# A nanobody against a YbaB/EbfC family protein

The target is a nucleoid-associated protein of the YbaB/EbfC family from Candidatus Firestonebacteria: MFDKMKQMYDLQKKAREIKKELEATIVNVEEAGGKIKIAMNGEFKLVSISIDPYFLAPERKIDLENAIKRVISNGVGQSQAASAGKMKELTKGMGLPNF

The starting binder is a nanobody: QVQLVESGGGLVQAGGSLRLSCAASGNIFVVIAMGWYRQTPGSQRELVATISAKTLGTAGNTNYVDSVKGRFTISGDNAKNTVYLQMSSLKPEDTAVYYCNLEQFNLLSGRTYDYWGQGTQVTVSS

Predicted complex (target, then binder):
Amino acid sequence: MFDKMKQMYDLQKKAREIKKELEATIVNVEEAGGKIKIAMNGEFKLVSISIDPYFLAPERKIDLENAIKRVISNGVGQSQAASAGKMKELTKGMGLPNF
Amino acid sequence: QVQLVESGGGLVQAGGSLRLSCAASGNIFVVIAMGWYRQTPGSQRELVATISAKTLGTAGNTNYVDSVKGRFTISGDNAKNTVYLQMSSLKPEDTAVYYCNLEQFNLLSGRTYDYWGQGTQVTVSS
């Protein structure tokens, strides 16, 4: 009983550490020559977004929408790769059961 | 994510033996335990046997329901990701669908999840 409780405590602690590491993992992505910039973390949360005033004119609505779609798509892709690499590093040596 | 495939069931006469197998595959992280459960129509699924995985400093332990103690043995083969249930001295009341269970801890969610196989029929005739 105490061994299972300690195992669960250690696993919960490890899970919290992994969450912190993924939250701290940042990818930065740009589109439209740097006029659209985002930062996304390893849990796929947008941390920041920057839009150049050039895109605030009504005639640029479609271009802005397309640039946002591209930057988010690229951000998700880069965040997925960074998160996968970080997760592999953090779980090194963990594996299948040993009966 | 995790798939469990049971095999080894069938029809056997009372007093006979069967060996059930459960092969695990997929995204396996931290296994807490594996086990066998059984169910008859109209009843709740009941525990038959469990084996704790040796993970993060815990020793593997087995546990059995009283009605199968001395007749059934649970064991594992880490190389094949497989857990077995050796059933001996089978009785008609052992007739049931036997299900494999895997309990694992997901490091991303911080939660424990159960996975189940589709079941294998064991029928013991008198």

The site on the target comprises a helical face from Asp3 to Leu22, helical Met87 and Thr91, and a tail from Met94 to Phe99. Numbering is sequential along each chain, without an antibody scheme. All structures and outcomes here are model predictions, untested by experiment. Each candidate is compared with the parent, the best design so far, and substitutions are always in the binder.

## CDR2 and CDR3 along the helix

We begin with isoleucine in place of Thr55, which hydrogen-bonds to target Gln7, and glycine in place of Leu56, which rests on target Leu11. The pair seems to hurt predicted binding. No reliable pose emerges, and the two effects cannot be separated.

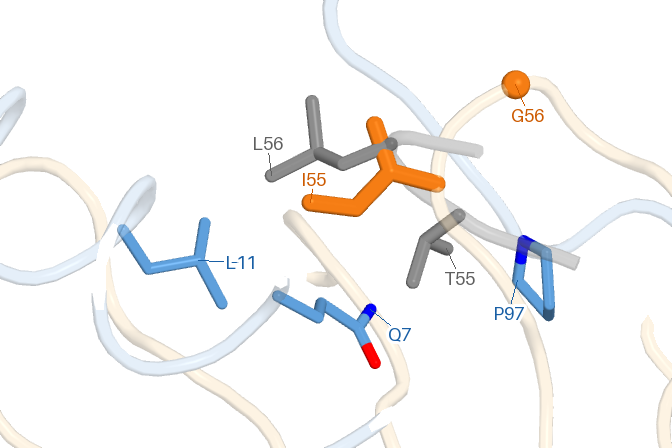
Ile55 and Gly56 overlaid on the parent's pose near target Gln7, Leu11 and Pro97, with old side chains gray, new ones orange and target residues blue. Throughout, dashed lines are the polar contacts of just the one model drawn; a bond that most other predictions lack is treated as absent in the text.

The next candidate has proline in place of Leu56 and valine in place of Thr58, giving up a leucine on target Leu11 and a threonine that grazes Asp3 and Gln7. It probably binds about as tightly, and the parent stays. Neither new residue makes a lasting contact, and binder Asn78 stops packing on target Asn98, so these contacts appear dispensable here.

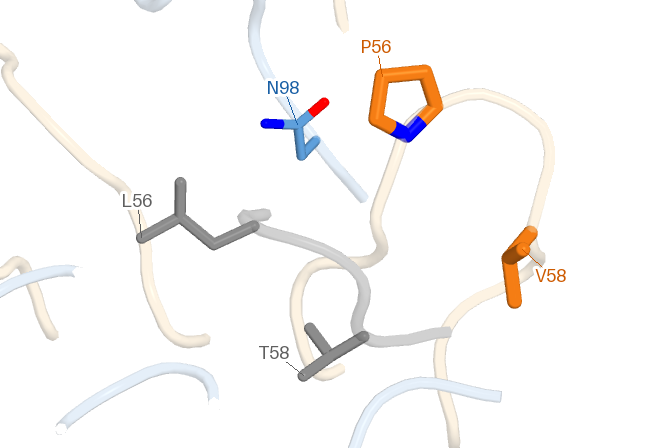
Pro56 and Val58 with target Asn98, the parent overlaid on the new pose.

In CDR3, phenylalanine goes in place of Gly110, whose backbone hydrogen-bonds to target Gln12. This is expected to weaken the complex. The pose becomes uncertain, perhaps because a rigid ring fits poorly beside the target's polar Gln12 and Arg16.

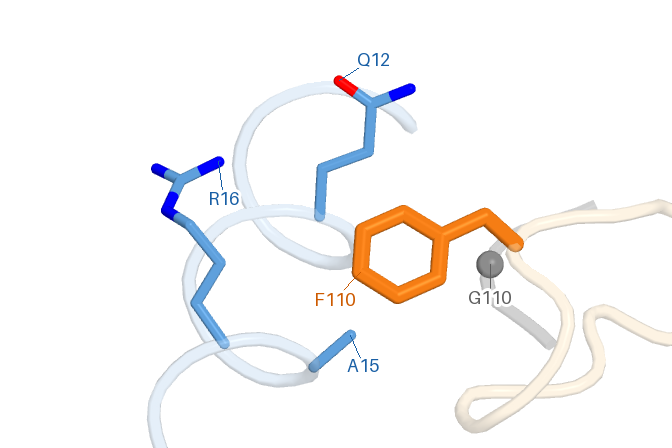
Phenylalanine at 110 with target Gln12, Ala15 and Arg16.

## Around Gln7, Leu11 and their neighbours

Ile32 in CDR1 only brushes target Lys4, Gln7, Met8 and Leu11. Threonine in its place may make the binder more potent, by prediction, and this becomes the parent. Thr32 settles against Gln7, where a smaller, partly polar side chain plausibly suits the amide better.

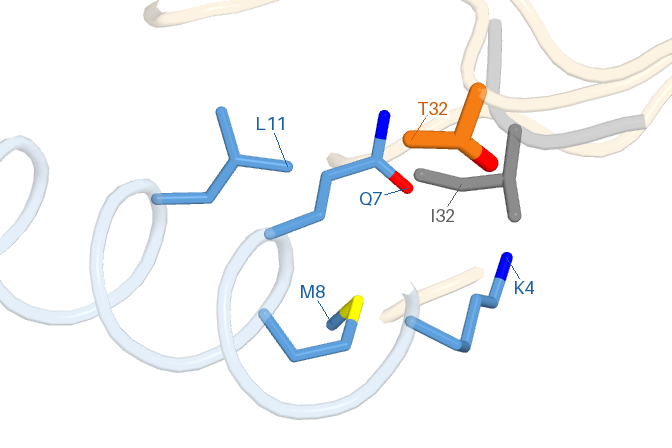
Threonine at 32 with target Lys4, Gln7, Met8 and Leu11.

Next comes serine in place of Ala53, which packs on target Pro97 and Phe99 and bonds to Gln7 through its backbone. Predicted affinity is lower. The backbone bond survives but the packing goes, although binder Lys54 picks up Phe99. A hydroxyl is probably unwelcome between these nonpolar rings.

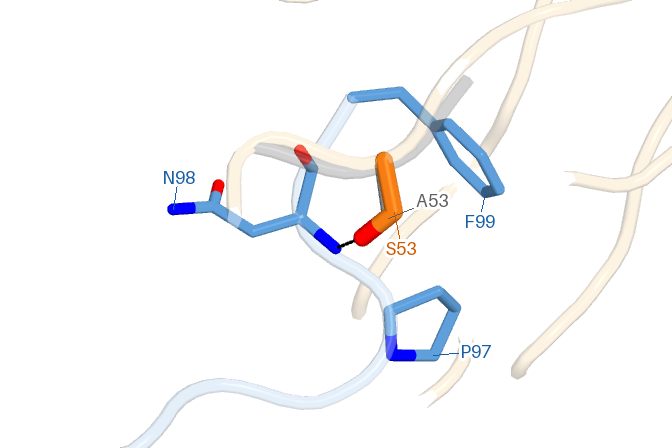
Serine at 53 with target Pro97, Asn98 and Phe99.

Leu107 in CDR3 lies against target Lys14, Ala15, Ile18 and Met94. Histidine in its place seems to hurt modelled binding badly. No dependable pose remains, and I suspect the polar ring is a poor match for this largely hydrophobic patch.

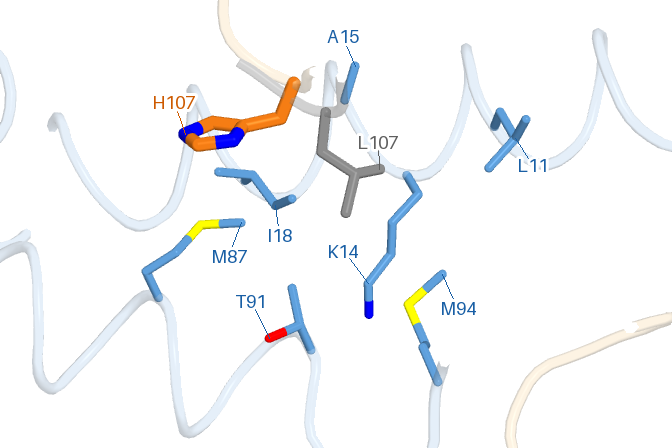
Histidine at 107 with target Leu11, Lys14, Ala15, Ile18 and Met94.

Serine in place of Val30, which touches target Leu11, probably leaves the binder holding less tightly. The complex cannot be placed with confidence; this spot may prefer a nonpolar side chain.

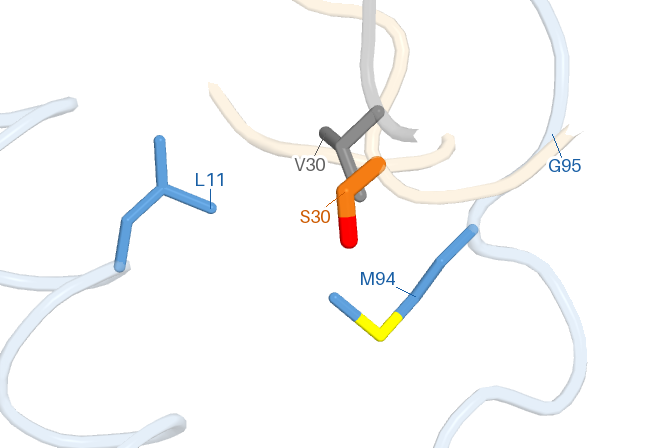
Serine at 30 with target Leu11, Met94 and Gly95.

Another candidate puts isoleucine in place of the same Val30 and methionine in place of Phe105, whose ring covers target Met8, Leu11, Gln12 and Ala15. The complex is expected to weaken. With no trustworthy pose, either crowding at 30 or loss of the flat ring could be responsible.

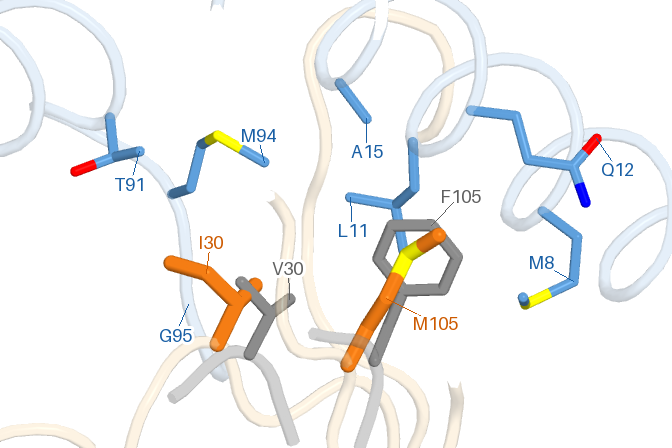
Ile30 and Met105 with target Met8, Leu11, Gln12, Ala15 and Met94.

Ser52 in CDR2 hardly reaches target Phe99. Arginine in its place may give a more potent binder in the model, and it is carried forward. Arg52 lies along target Lys4 and Gln7 and hydrogen-bonds to the latter, while binder Thr32 gains target Met8 and some contacts elsewhere lapse. The added reach apparently outweighs the like charge of Lys4.

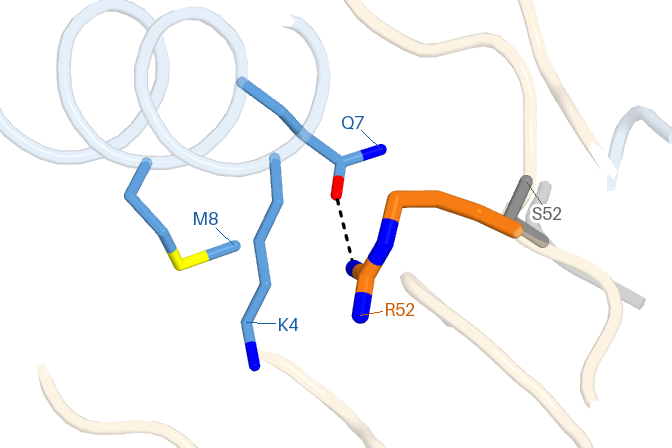
Arginine at 52 with target Lys4, Gln7 and Met8.

## Between the helix and the tail

Now we try isoleucine in place of Val31, which sits on target Pro97, and leucine in place of Gly110, with its backbone bond to Gln12. Computed affinity falls below the parent's. Both new side chains barely meet the target, and the pose shifts: binder Met34 and Ala53 leave target Phe99, and the backbone of binder Lys54 trades target Asn98 for Gly95. That slippage along the tail may be the cost.

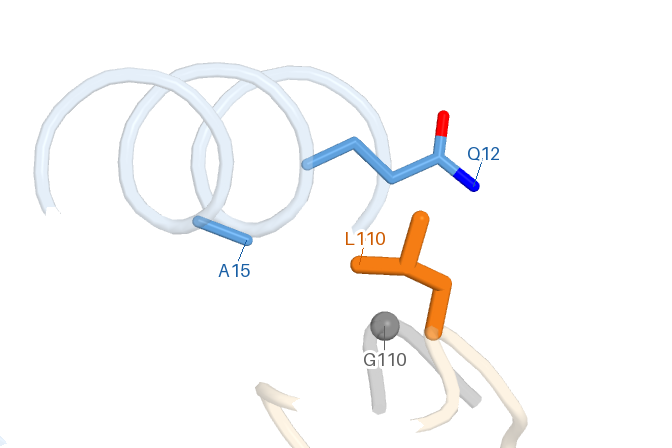
Leucine at 110 with target Gln12 and Ala15.

Leucine in place of Val30 removes the valine on target Leu11, while glycine in place of Lys54 alters a residue that packs on target Asn98 and pairs with its backbone. Together they seem very damaging to predicted binding. No credible pose is found. Bulk at 30 or a floppier CDR2 could each contribute.

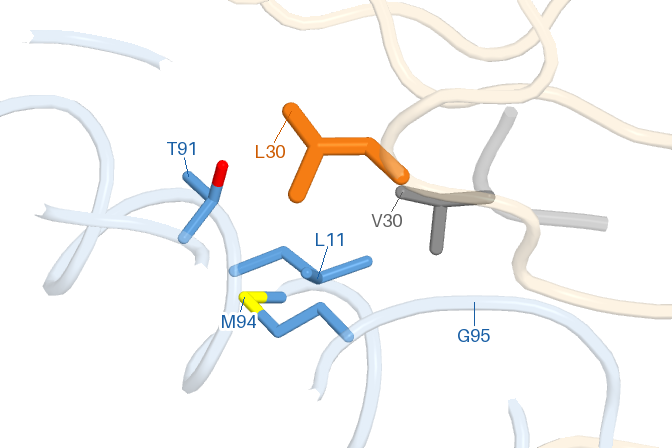
Leucine at 30 with target Leu11, Thr91, Met94 and Gly95.

Lysine in place of Leu107 revisits the contact with target Lys14, Ala15, Ile18 and Met94. This candidate probably binds far less tightly. Again the pose is unresolved, and burying a positive charge beside Lys14 is a likely penalty.

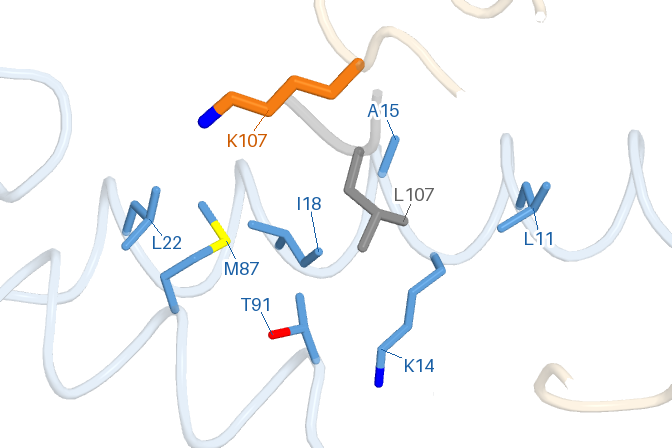
Lysine at 107 with target Leu11, Lys14, Ala15, Ile18 and Leu22.

Isoleucine in place of Thr55, hydrogen-bonded to target Gln7, now comes with arginine in place of Gly110, backbone-bonded to Gln12. The pair is expected to strengthen the complex and becomes the parent. Ile55 packs on target Gln7 and Leu11, and binder Thr58 now bonds to Gln7. Arg110 keeps the backbone bond, adds another to Gln12 and rests on Ala15, despite target Arg16 nearby. Binder Val30 moves from target Leu11 to Met94. Either substitution could account for the gain, though arginine offers polar bonding that phenylalanine and leucine could not.

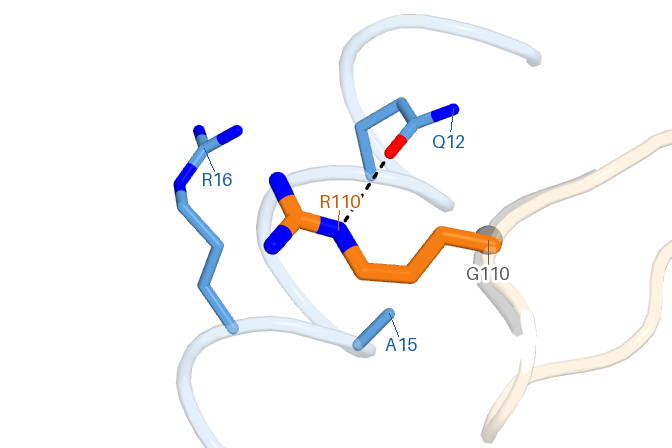
Arginine at 110 with target Gln12, Ala15 and Arg16.

## The Met94 and Phe99 contacts

The next candidate has alanine in place of Val30, now on target Met94, and phenylalanine in place of Leu107, on Lys14, Ala15 and Ile18. Modelling suggests it may be more potent, and both are kept. Ala30 pairs backbone to backbone with Met94, and Phe107 extends its reach to target Leu11, Thr91 and Met94. Binder Ile28 and Phe29 also gain contacts with the tail. A smaller residue may let CDR1 approach while the ring fills the hydrophobic patch, but neither is tested alone.

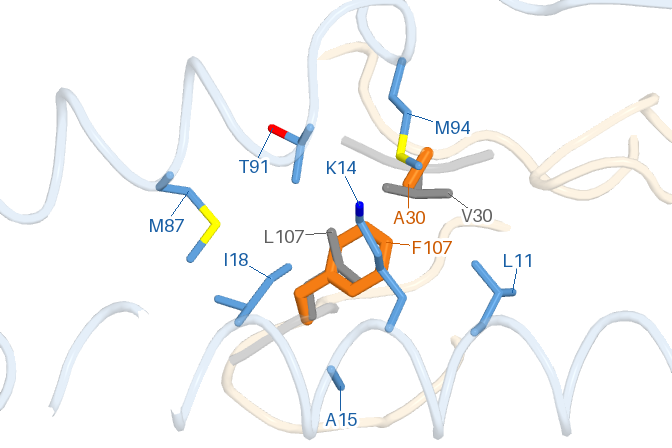
Ala30 and Phe107 with target Leu11, Lys14, Ala15, Ile18, Thr91 and Met94.

Leucine then goes in place of both Ile28, on target Pro97, and Phe29, on Thr91 and Met94. Predicted affinity is higher, making this the parent. Leu29 retains Met94, while Leu28 only skims the tail. Binder Asn81 gains target Pro97 as Asn78 loses it, and binder Phe105 gains target Ala15. The contacts do not clearly explain the improvement.

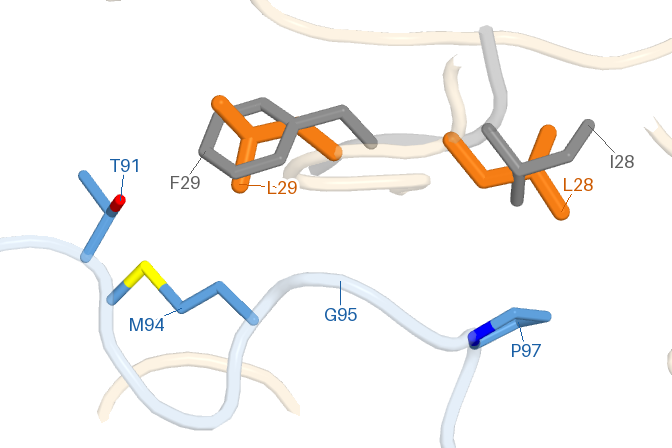
Leu28 and Leu29 with target Thr91, Met94, Gly95 and Pro97.

We next put isoleucine in place of Val31, on target Pro97, and tyrosine in place of Ile51, on Phe99. The change seems to hurt computed binding. Tyr51 touches both Pro97 and Phe99, but Ile31 merely grazes Met94. Binder Ala53 and Lys54 lose Phe99, and the backbone pairing with target Asn98 breaks. Despite new contacts elsewhere, the added bulk may unseat the tail.

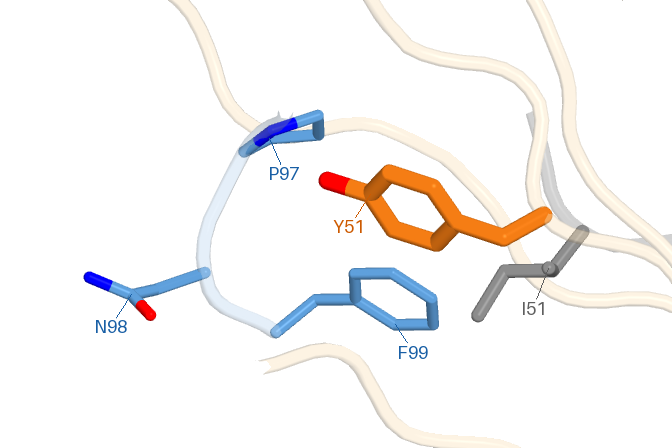
Tyrosine at 51 with target Pro97, Asn98 and Phe99.

Glutamine in place of Leu29, on target Met94, is combined with tyrosine in place of Phe107, which spans the patch from Leu11 to Met94. Binding is probably less tight. Gln29 makes a backbone bond to target Gly95 and Tyr107 keeps most of the ring's contacts, but both leave Met94, as does the backbone bond from binder Ala30. Added polarity around that methionine is a plausible cause.

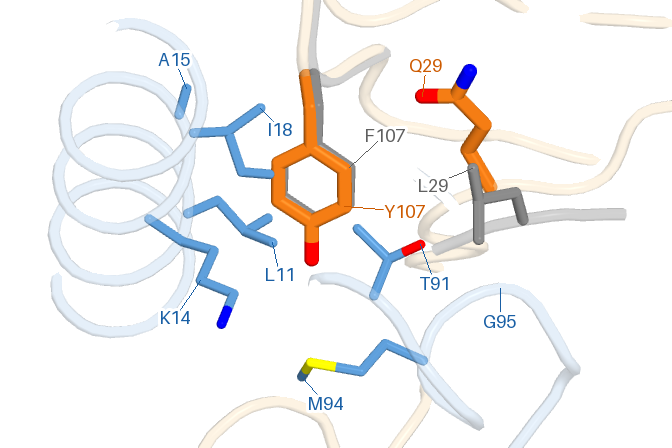
Gln29 and Tyr107 with target Leu11, Lys14, Ile18, Thr91, Met94 and Gly95.

## The whole interface

The best design carries Leu28, Leu29, Ala30, Thr32, Arg52, Ile55, Phe107 and Arg110. It has a confidently modelled interface and is predicted to bind far better than the start.

Its sequence is: QVQLVESGGGLVQAGGSLRLSCAASGNLLAVTAMGWYRQTPGSQRELVATIRAKILGTAGNTNYVDSVKGRFTISGDNAKNTVYLQMSSLKPEDTAVYYCNLEQFNFLSRRTYDYWGQGTQVTVSS

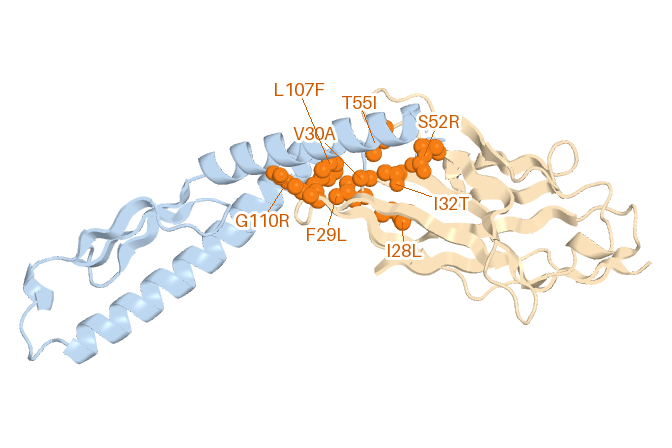
The final complex, with the target pale blue, the binder pale orange and side chains that differ from the start as orange spheres.

The predictions favor nonpolar cover in the middle of the site: binder Phe105 over target Met8, Leu11, Gln12 and Ala15, Phe107 reaching from Leu11 and Ile18 to Met94, and Leu29 with a small Ala30 beside Met94. At the polar edges they favor Thr32 and Arg52 at target Gln7 and, as a pair, Ile55 at Gln7 with Arg110 at Gln12. Nearby positive charges do not rule out arginine there.

The target's tail appears to want compact nonpolar partners, with binder Val31 on Pro97 and Met34, Ile51, Ala53 and Val83 around Phe99, plus hydrogen bonds from binder Lys54 and Asn78 to Asn98. The predictions argue against histidine or lysine at 107, serine at 30 or 53, and phenylalanine at 110. Extra bulk at 30, 31 or 51 also looks unfavorable, though that evidence comes only from paired substitutions.